Our target is the PTS system mannose-specific EIIBCA component from Bacillota.

Target sequence: MNISSIMSKNIIFLGLSASSREEAVRTMADGMVQYGYVSDKEKYLAAVRERENEGTTGIGFGVAIPHGKSDGVKSPCLAYARLAAPVDWNSFDGKPVTSVFLIGVPEKNAGNDHLKILIAISKRLMHEDFRQKLAQAATPEEILEVIKSIDE

Starting binder sequence: SVIDSALSQLVSIPASEPPESAFSNFLQSDDFQEFVRKAGGDKKKFVRELREDLRAFREDVEEDDSDEDEEEKEEILEFLRRLEELLDDYIQNN

Predicted complex (target, then binder):
């Protein structure tokens, strides 16, 4: 799975206003629908909510990786948001979230593609320079360049 | 499923050196206790099932005919093998 091939600048949100994790995820999912990654938003959001209700997707370092496998997803996709203000996500390290990676994968593609995406992102997030590059990126194109470094 | 959610949390733990503390924190977390409760309350059985699902996932990664970066594939496999070792150690000692 090539991580940079499933993200586009059109689903990168810098300065996203949200007062809750549900609002953040919904706003990001609106972009996934607009740009053709998600065909049934409510079915996809239900899968994301179901996963989140079982346990947090806030992995620490101010980062969350909410995800859902759903028939409402047409193709694998990865959205990114830098939140305008920190949002509570019940993260492992007790810190609020400012960076969100939202993963969608089709259910009919069977297997665990979302886990490969999760591992790829999580391994890089433990590196402070990677986190700093994400925080400092000023445009969606710059975010894409940081994400492309995962594949290389 | 509860086991699928636990697996996604497990593979998302920060893989710092050494990973033992992050893994221990995962097993001690409120979320993990709730996973076990929802699955019937038998922690050792739940960890064994999680181990089986992790192994199946690693085997899928190994057998993937992907034309991706071989170095990245091996990094993922090494991480998964380490998690399997930690789960095995837990099962043996608990």
């Amino acid at each position: 799975m090539n991580i940079s091939s499933i993200m586009s600048k059109n689903i990168i949100f810098l300065g996203l206003s949200a007062s809750s994790r549900e609002e953040a995820v919904r706003t990001m999912a609106d972009g996934m629908v607009q740009y053709g990654y998600v065909s049934d938003k409510e079915k996809y959001l239900a899968a994301v909510r179901e996963r989140e209700n079982e346990g947090t997707t806030g992995i620490g370092f101010g980062v969350a990786i909410p995800h859902g496998k759903s028939d409402g997803v047409k193709s694998p996709c990865l959205a990114y948001a830098r939140l305008a203000a920190p949002v509570d996500w019940n993260s492992f390290d007790g810190k609020p979230v400012t960076s969100v990676f939202l993963i969608g994968v089709p259910e009919k593609n069977a297997g665990n593609d979302h886990l490969k995406i999760l591992i790829a992102i999580s391994k890089r997030l433990m590196h402070e320079d990677f986190r700093q590059k994400l925080a400092q990126a000023a445009t969606p194109e710059e975010i894409l360049e940081v994400i492309k470094s995962i594949d290389e | 499923s509860v086991i699928d959610s636990a697996l996604s949390q497990l593979v998302s733990i920060p893989a710092s050196e050494p990973p033992e503390s992050a893994f221990s924190n995962f097993l001690q977390s409120d979320d993990f206790q709730e996973f076990v409760r929802k699955a019937g309350g038998d922690k050792k059985k739940f960890v064994r099932e999680l181990r089986e699902d992790l192994r199946a996932f690693r085997e899928d990664v190994e057998e993937d005919d992907s034309d991706e970066d071989e170095e990245e594939k091996e990094e993922i496999l090494e991480f998964l093998r380490r998690l399997e070792e930690l789960l095995d150690d837990y099962i043996q000692n608990n």

Every structure and binding outcome here came from computational prediction, and none was measured in an experiment.

## Candidate 1

We began with the mutations S24N and I76L, which left computed binding about level. Binder position 24 had no steady contact with the target either way. At position 76, leucine lay against the target's I119 just as isoleucine had, one hydrophobic side chain standing in for another. The starting design remained the parent sequence.

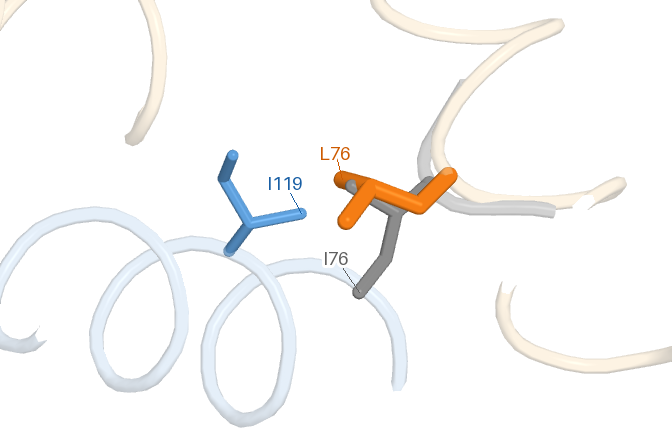
I76L beside the target's I119, with the old side chain gray, the new one orange and target residues blue. These views use one predicted model apiece and draw its polar contacts as dashes; the discussion ignores those that don't recur across predictions.

## Candidate 2

S1D and F35P brought a large predicted loss. The binder's first residue only grazed target E54, before and after. F35, however, had rested on target E54 and G55, and proline hardly reached E54. Glycine leaves backbone exposed for a ring to cover, so losing that cover may have hurt, as may putting proline in helix 3.

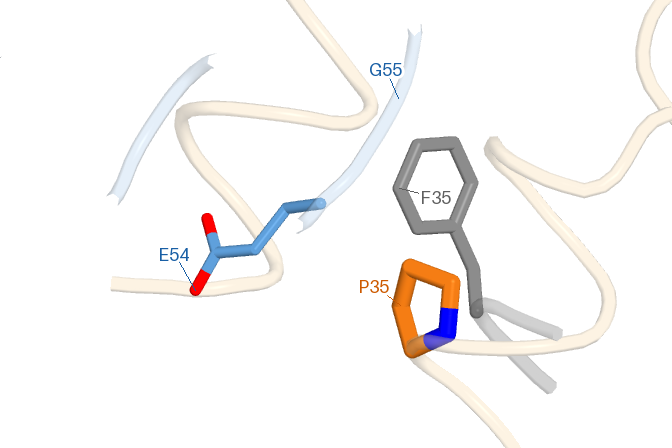
F35P with target residues E54 and G55.

## Candidate 3

With S8D, E68K and L83V, computed binding went down. The binder's S8 had hydrogen-bonded to target R51 and H67. Aspartate kept the H67 bond, formed a salt bridge with R51 and bonded to target H114, which sounds attractive, although enclosing a charge can be costly. Meanwhile, binder position 68 let go of target M1, and position 83 stayed out of contact.

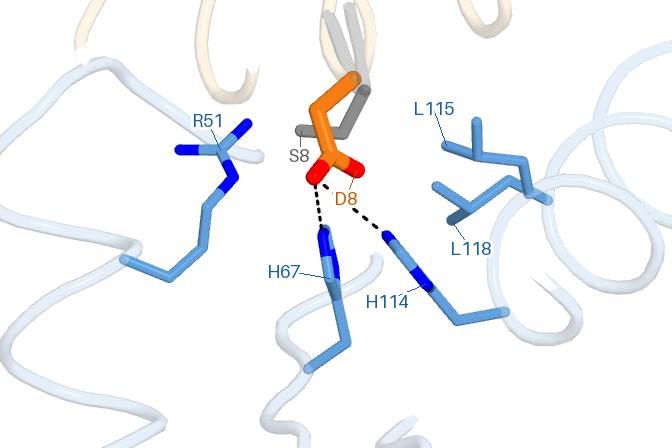
S8D among target residues R51, H67, H114, L115 and L118.

## Candidate 4

S12A, E68K and L83V together made little difference to predicted binding, and the parent sequence was retained. The binder's new A12 settled against target L118, which serine had only brushed, while K68 sat near the like-charged target K116. Since the last two mutations were also in candidate 3, suspicion for that loss fell on S8D.

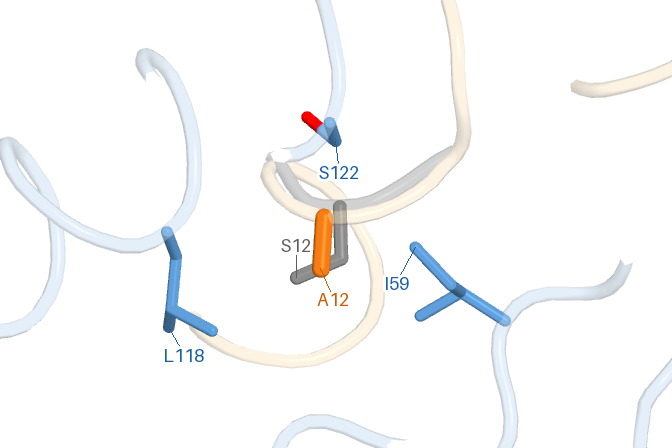
S12A with target residues I59, L118 and S122.

## Candidate 5

The candidate carrying V2A, L7I and F79I was expected to be a weaker binder. Its position 2 still just skimmed target E54, and I79 kept the contact with target I119 while adding K123. The clearest casualty was binder L7's packing against target L115. Isoleucine branches closer to the backbone and perhaps could not reach.

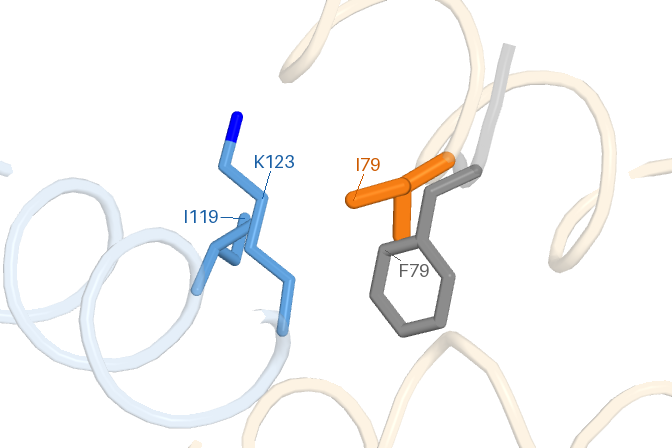
F79I next to target residues I119 and K123.

## Candidate 6

For S12L, A15F and E68Q, computed binding fell sharply. The binder's L12 pressed against target T57, I59 and L118, F15 scarcely met target K123 and M126, and Q68 gave up target M1. Elsewhere, binder S5 and F35 lost their packing on target R51 and G55, respectively. The extra bulk may have pushed helix 1 out of place.

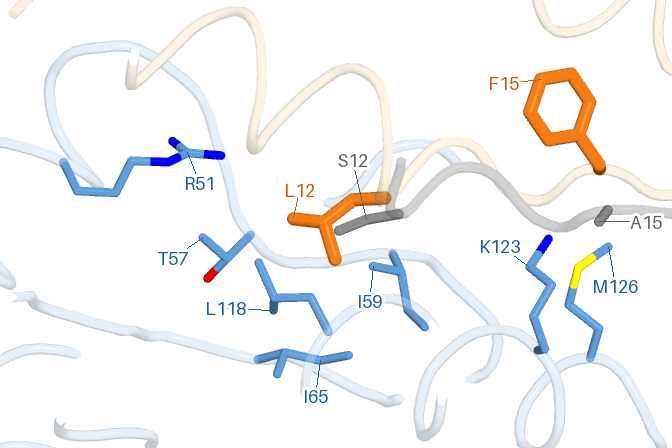
S12L and A15F with target residues including I59, L118, K123 and M126.

## Candidate 7

F57W with D69E was predicted to bind much more weakly. In the binder's helix 4, tryptophan touched the same target residues as phenylalanine: N112, L115, K116 and I119. Binder position 69 stayed at the fringe of target D151. The contacts did not explain this result.

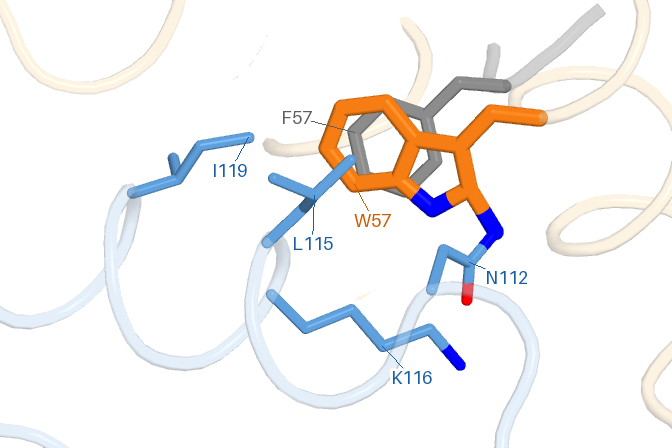
F57W against target residues N112, L115, K116 and I119.

## Candidate 8

P14Y and I76L produced a large predicted gain, and this became the parent sequence. The binder's L76 still lay on target I119, while Y14 lost proline's contact with target F61 and found no steady replacement. But look at its neighbours: binder I13 now met target I59, A15 met K123, and S16 met S122.

I76L had changed little in candidate 1, so P14Y was the likelier cause. Proline lacks the backbone NH that a helix uses for hydrogen bonding, and replacing it may have let the end of helix 1 settle onto the target.

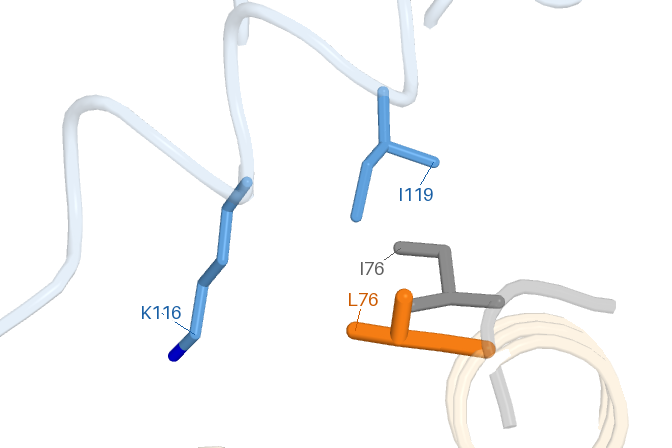
I76L with target residues K116 and I119.

## Candidate 9

A15L, E17R and D31E sent computed binding steeply down. The binder's A15 had nestled against target S122 and K123, whereas leucine lay on I119 and S122. R17 found no steady partner, and E31 lost aspartate's hydrogen bond to the backbone of target T56. Binder I13 and S16 also lost their recently acquired contacts, suggesting that helix 1 had shifted.

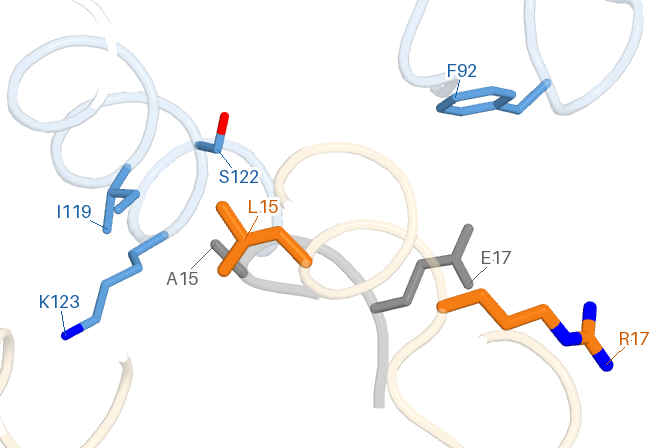
A15L and E17R with target residues F92, I119, S122 and K123.

## Candidate 10

Next came S12I, P18Y and N25R, and a large predicted loss. The binder's I12 reached target I59, I65 and L118, while Y18 and R25 made no lasting contact. Binder S5, I13 and S16 lost their packing on target R51, I59 and S122, respectively. As with leucine, a bigger residue at position 12 may have gained contacts at its neighbours' expense.

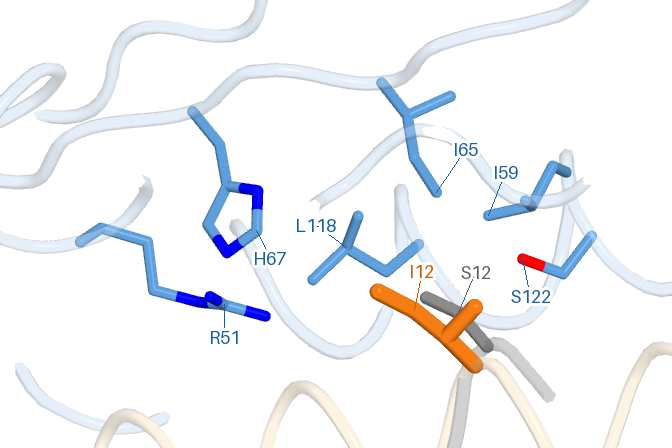
S12I among target residues including I59, I65 and L118.

## Candidate 11

The combination of A15S, S16G and L80R was expected to be a far weaker binder. Its S15 added a hydrogen bond to target S122, but G16 lost the packing there, and R80 lost leucine's light touch on target I119. Glycine tends to loosen helices, and arginine is a poor substitute in hydrophobic surroundings, so either could have contributed.

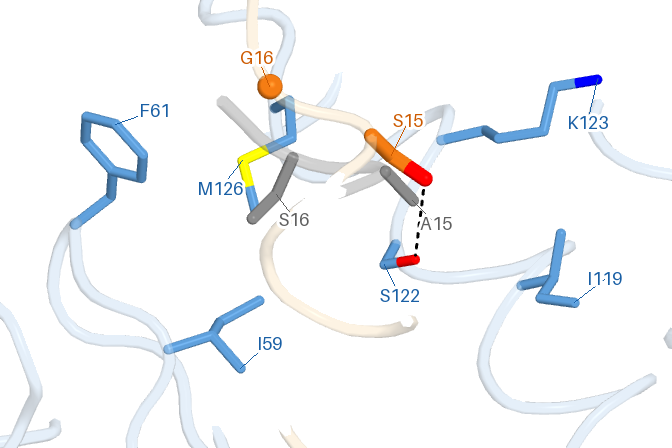
A15S and S16G with target residues including S122, K123 and M126.

## Candidate 12

With S1E and A15G, the candidate was predicted to bind more weakly. Binder position 1 remained marginal. Without alanine's methyl group, position 15 no longer sat snugly on target S122 and K123, and binder K38 also lost its hydrogen bond to the backbone of target N53. Alanine plausibly offered both a close fit and a steadier helix.

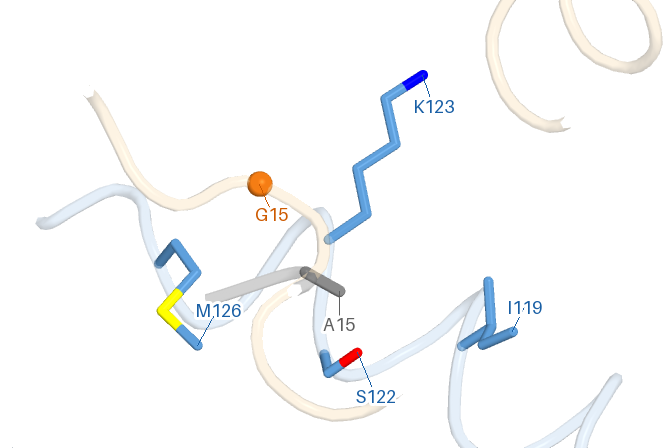
A15G near target residues I119, S122, K123 and M126.

## Candidate 13

N25A, F35M and F79L lowered computed binding. Binder position 25 stayed at the edge of target F92. M35 only brushed target E54 and G55, and L79 held target K123 but lost I119. Both had replaced a broad, flat ring with a side chain that apparently covered the surface less well.

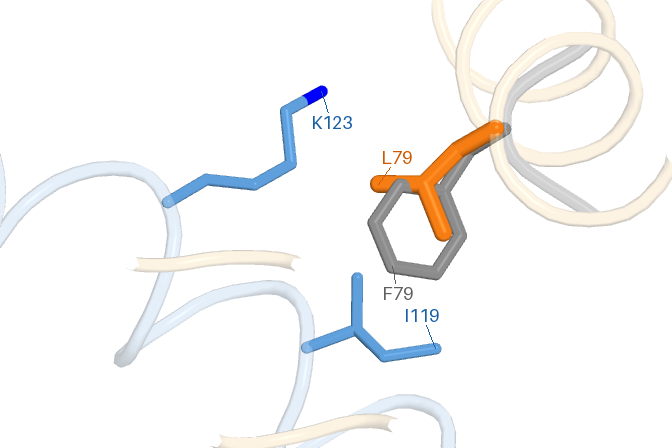
F79L with target residues I119 and K123.

## Candidate 14

S8P and V11S gave a large predicted loss, and the binder adopted a different pose. P8 lay on target I59, with serine's hydrogen bonds to target R51 and H67 gone. Binder position 11 moved from target I119 to S122. Helix 1 had lost a polar anchor and a hydrophobic one while acquiring a proline, any of which might have dislodged it.

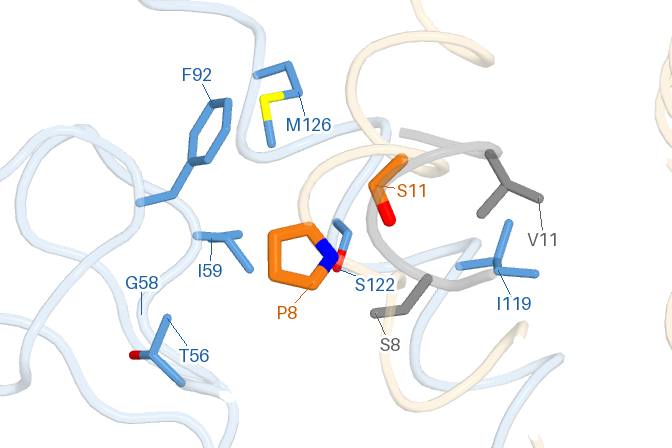
S8P and V11S, with the old binder laid onto the new pose, near target residues including I59, I119 and S122.

## Candidate 15

Computed binding dropped a long way with I13T and F57E. The binder's T13 kept target F92 but lost I59. E57 merely grazed target N112 and L115, leaving K116 and I119, which the ring had covered. Both mutations put polar groups against largely hydrophobic surface, a likely reason for the drop.

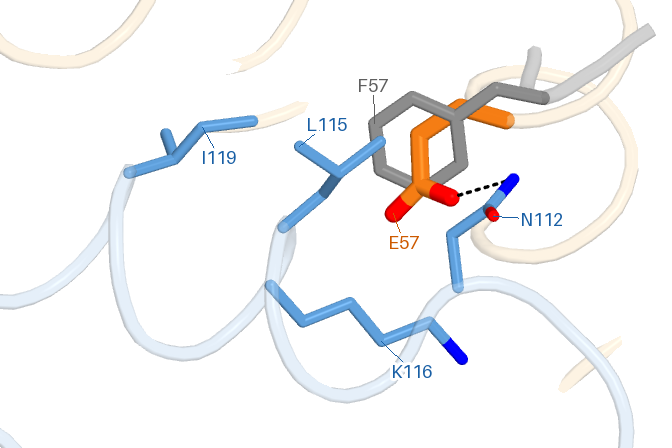
F57E with target residues N112, L115, K116 and I119.

## Candidate 16

S5Y, E17R and D31Q were predicted to make the design bind far more weakly. The binder's Y5 hydrogen-bonded to target E50 in place of E54, and R17 bonded to the backbone of target I59. Q31 lost the backbone bond to target T56, while binder I13 and F35 slipped off target I59 and G55, respectively. The new bonds apparently did not make up for the disturbed fit.

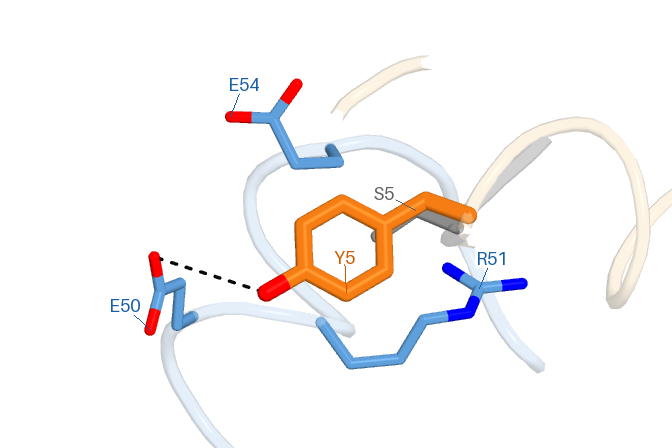
S5Y beside target residues E50, R51 and E54.

## Candidate 17

S5E, F35N and F79Q resulted in a large predicted loss. The binder could not be placed reliably, so we can only reason from the old contacts. Its S5 had hydrogen-bonded to target E54, which a glutamate might repel. Its F35 and F79 had covered separate patches of the target, and both rings had given way to polar amides.

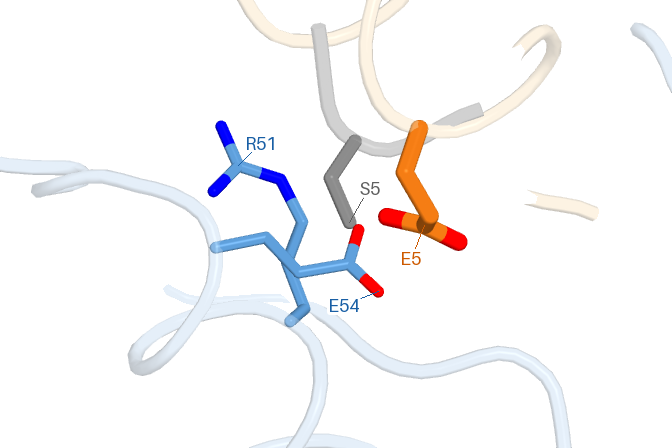
S5E with target residues R51 and E54.

## Candidate 18

Q9L, S12A and E17N were predicted to make the design bind more tightly, and all were kept. The binder's A12 fitted against target I59 and L118. L9 gave up glutamine's hydrogen bond to the backbone of target T56 and made only light contacts, while N17 skimmed target F61 and M126. Binder P18 now lay on target M126, and D31 left target G55 and T56 for F92.

A more hydrophobic face on helix 1 may have suited this surface. Still, S12A had brought no clear benefit in candidate 4, so no single mutation could take the credit.

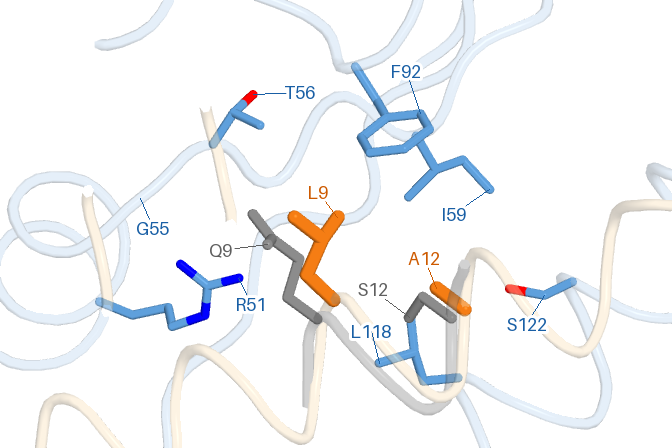
Q9L and S12A among target residues including T56, I59, F92 and L118.

## What the target wants

Candidate 18 was the best overall. It carried Q9L, S12A, P14Y, E17N and I76L, had a confidently modelled interface, and was expected to be a much stronger binder than the starting design.

Final binder sequence: SVIDSALSLLVAIYASNPPESAFSNFLQSDDFQEFVRKAGGDKKKFVRELREDLRAFREDVEEDDSDEDEEEKEELLEFLRRLEELLDDYIQNN

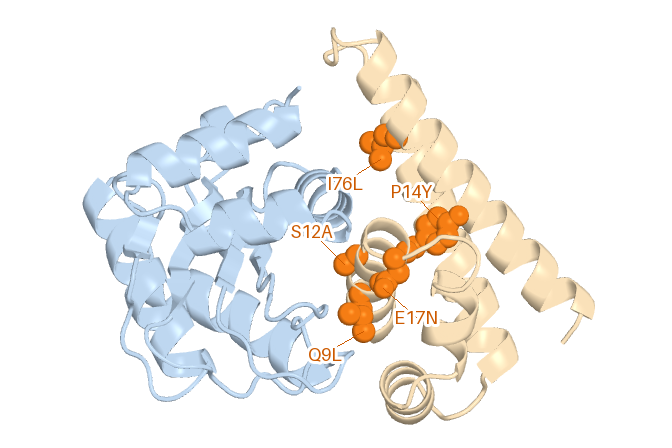
The final complex, with the target pale blue, the binder pale orange and side chains that differ from the start as orange spheres.

Because mutations came in groups, preferences at individual positions are inferences. The predictions favor a closely seated helix 1, with small polar side chains at binder positions 5 and 8 to hydrogen-bond with target R51, E54 and H67. Along that helix, they favor hydrophobic L7, V11 and I13 against target L115, I119 and I59, respectively. Small residues suit the binder positions in between and beyond: alanine at 12 against target I59 and L118, and alanine at 15 and serine at 16 by target S122.

Outside that helix, the predictions favor phenylalanine at binder position 35 over target E54 and G55, at 57 over target L115, K116 and I119, and at 79 over target I119 and K123. Either leucine or isoleucine served at binder position 76.

They disfavor proline within the binder's contacting helices, bulk at positions 12 and 15, glycine at 15 and 16, acidic residues at 5 and 8, and polar replacements for the hydrophobic anchors. An added hydrogen bond or salt bridge often accompanied weaker predicted binding, so judge each mutation by how the whole helix sits afterwards.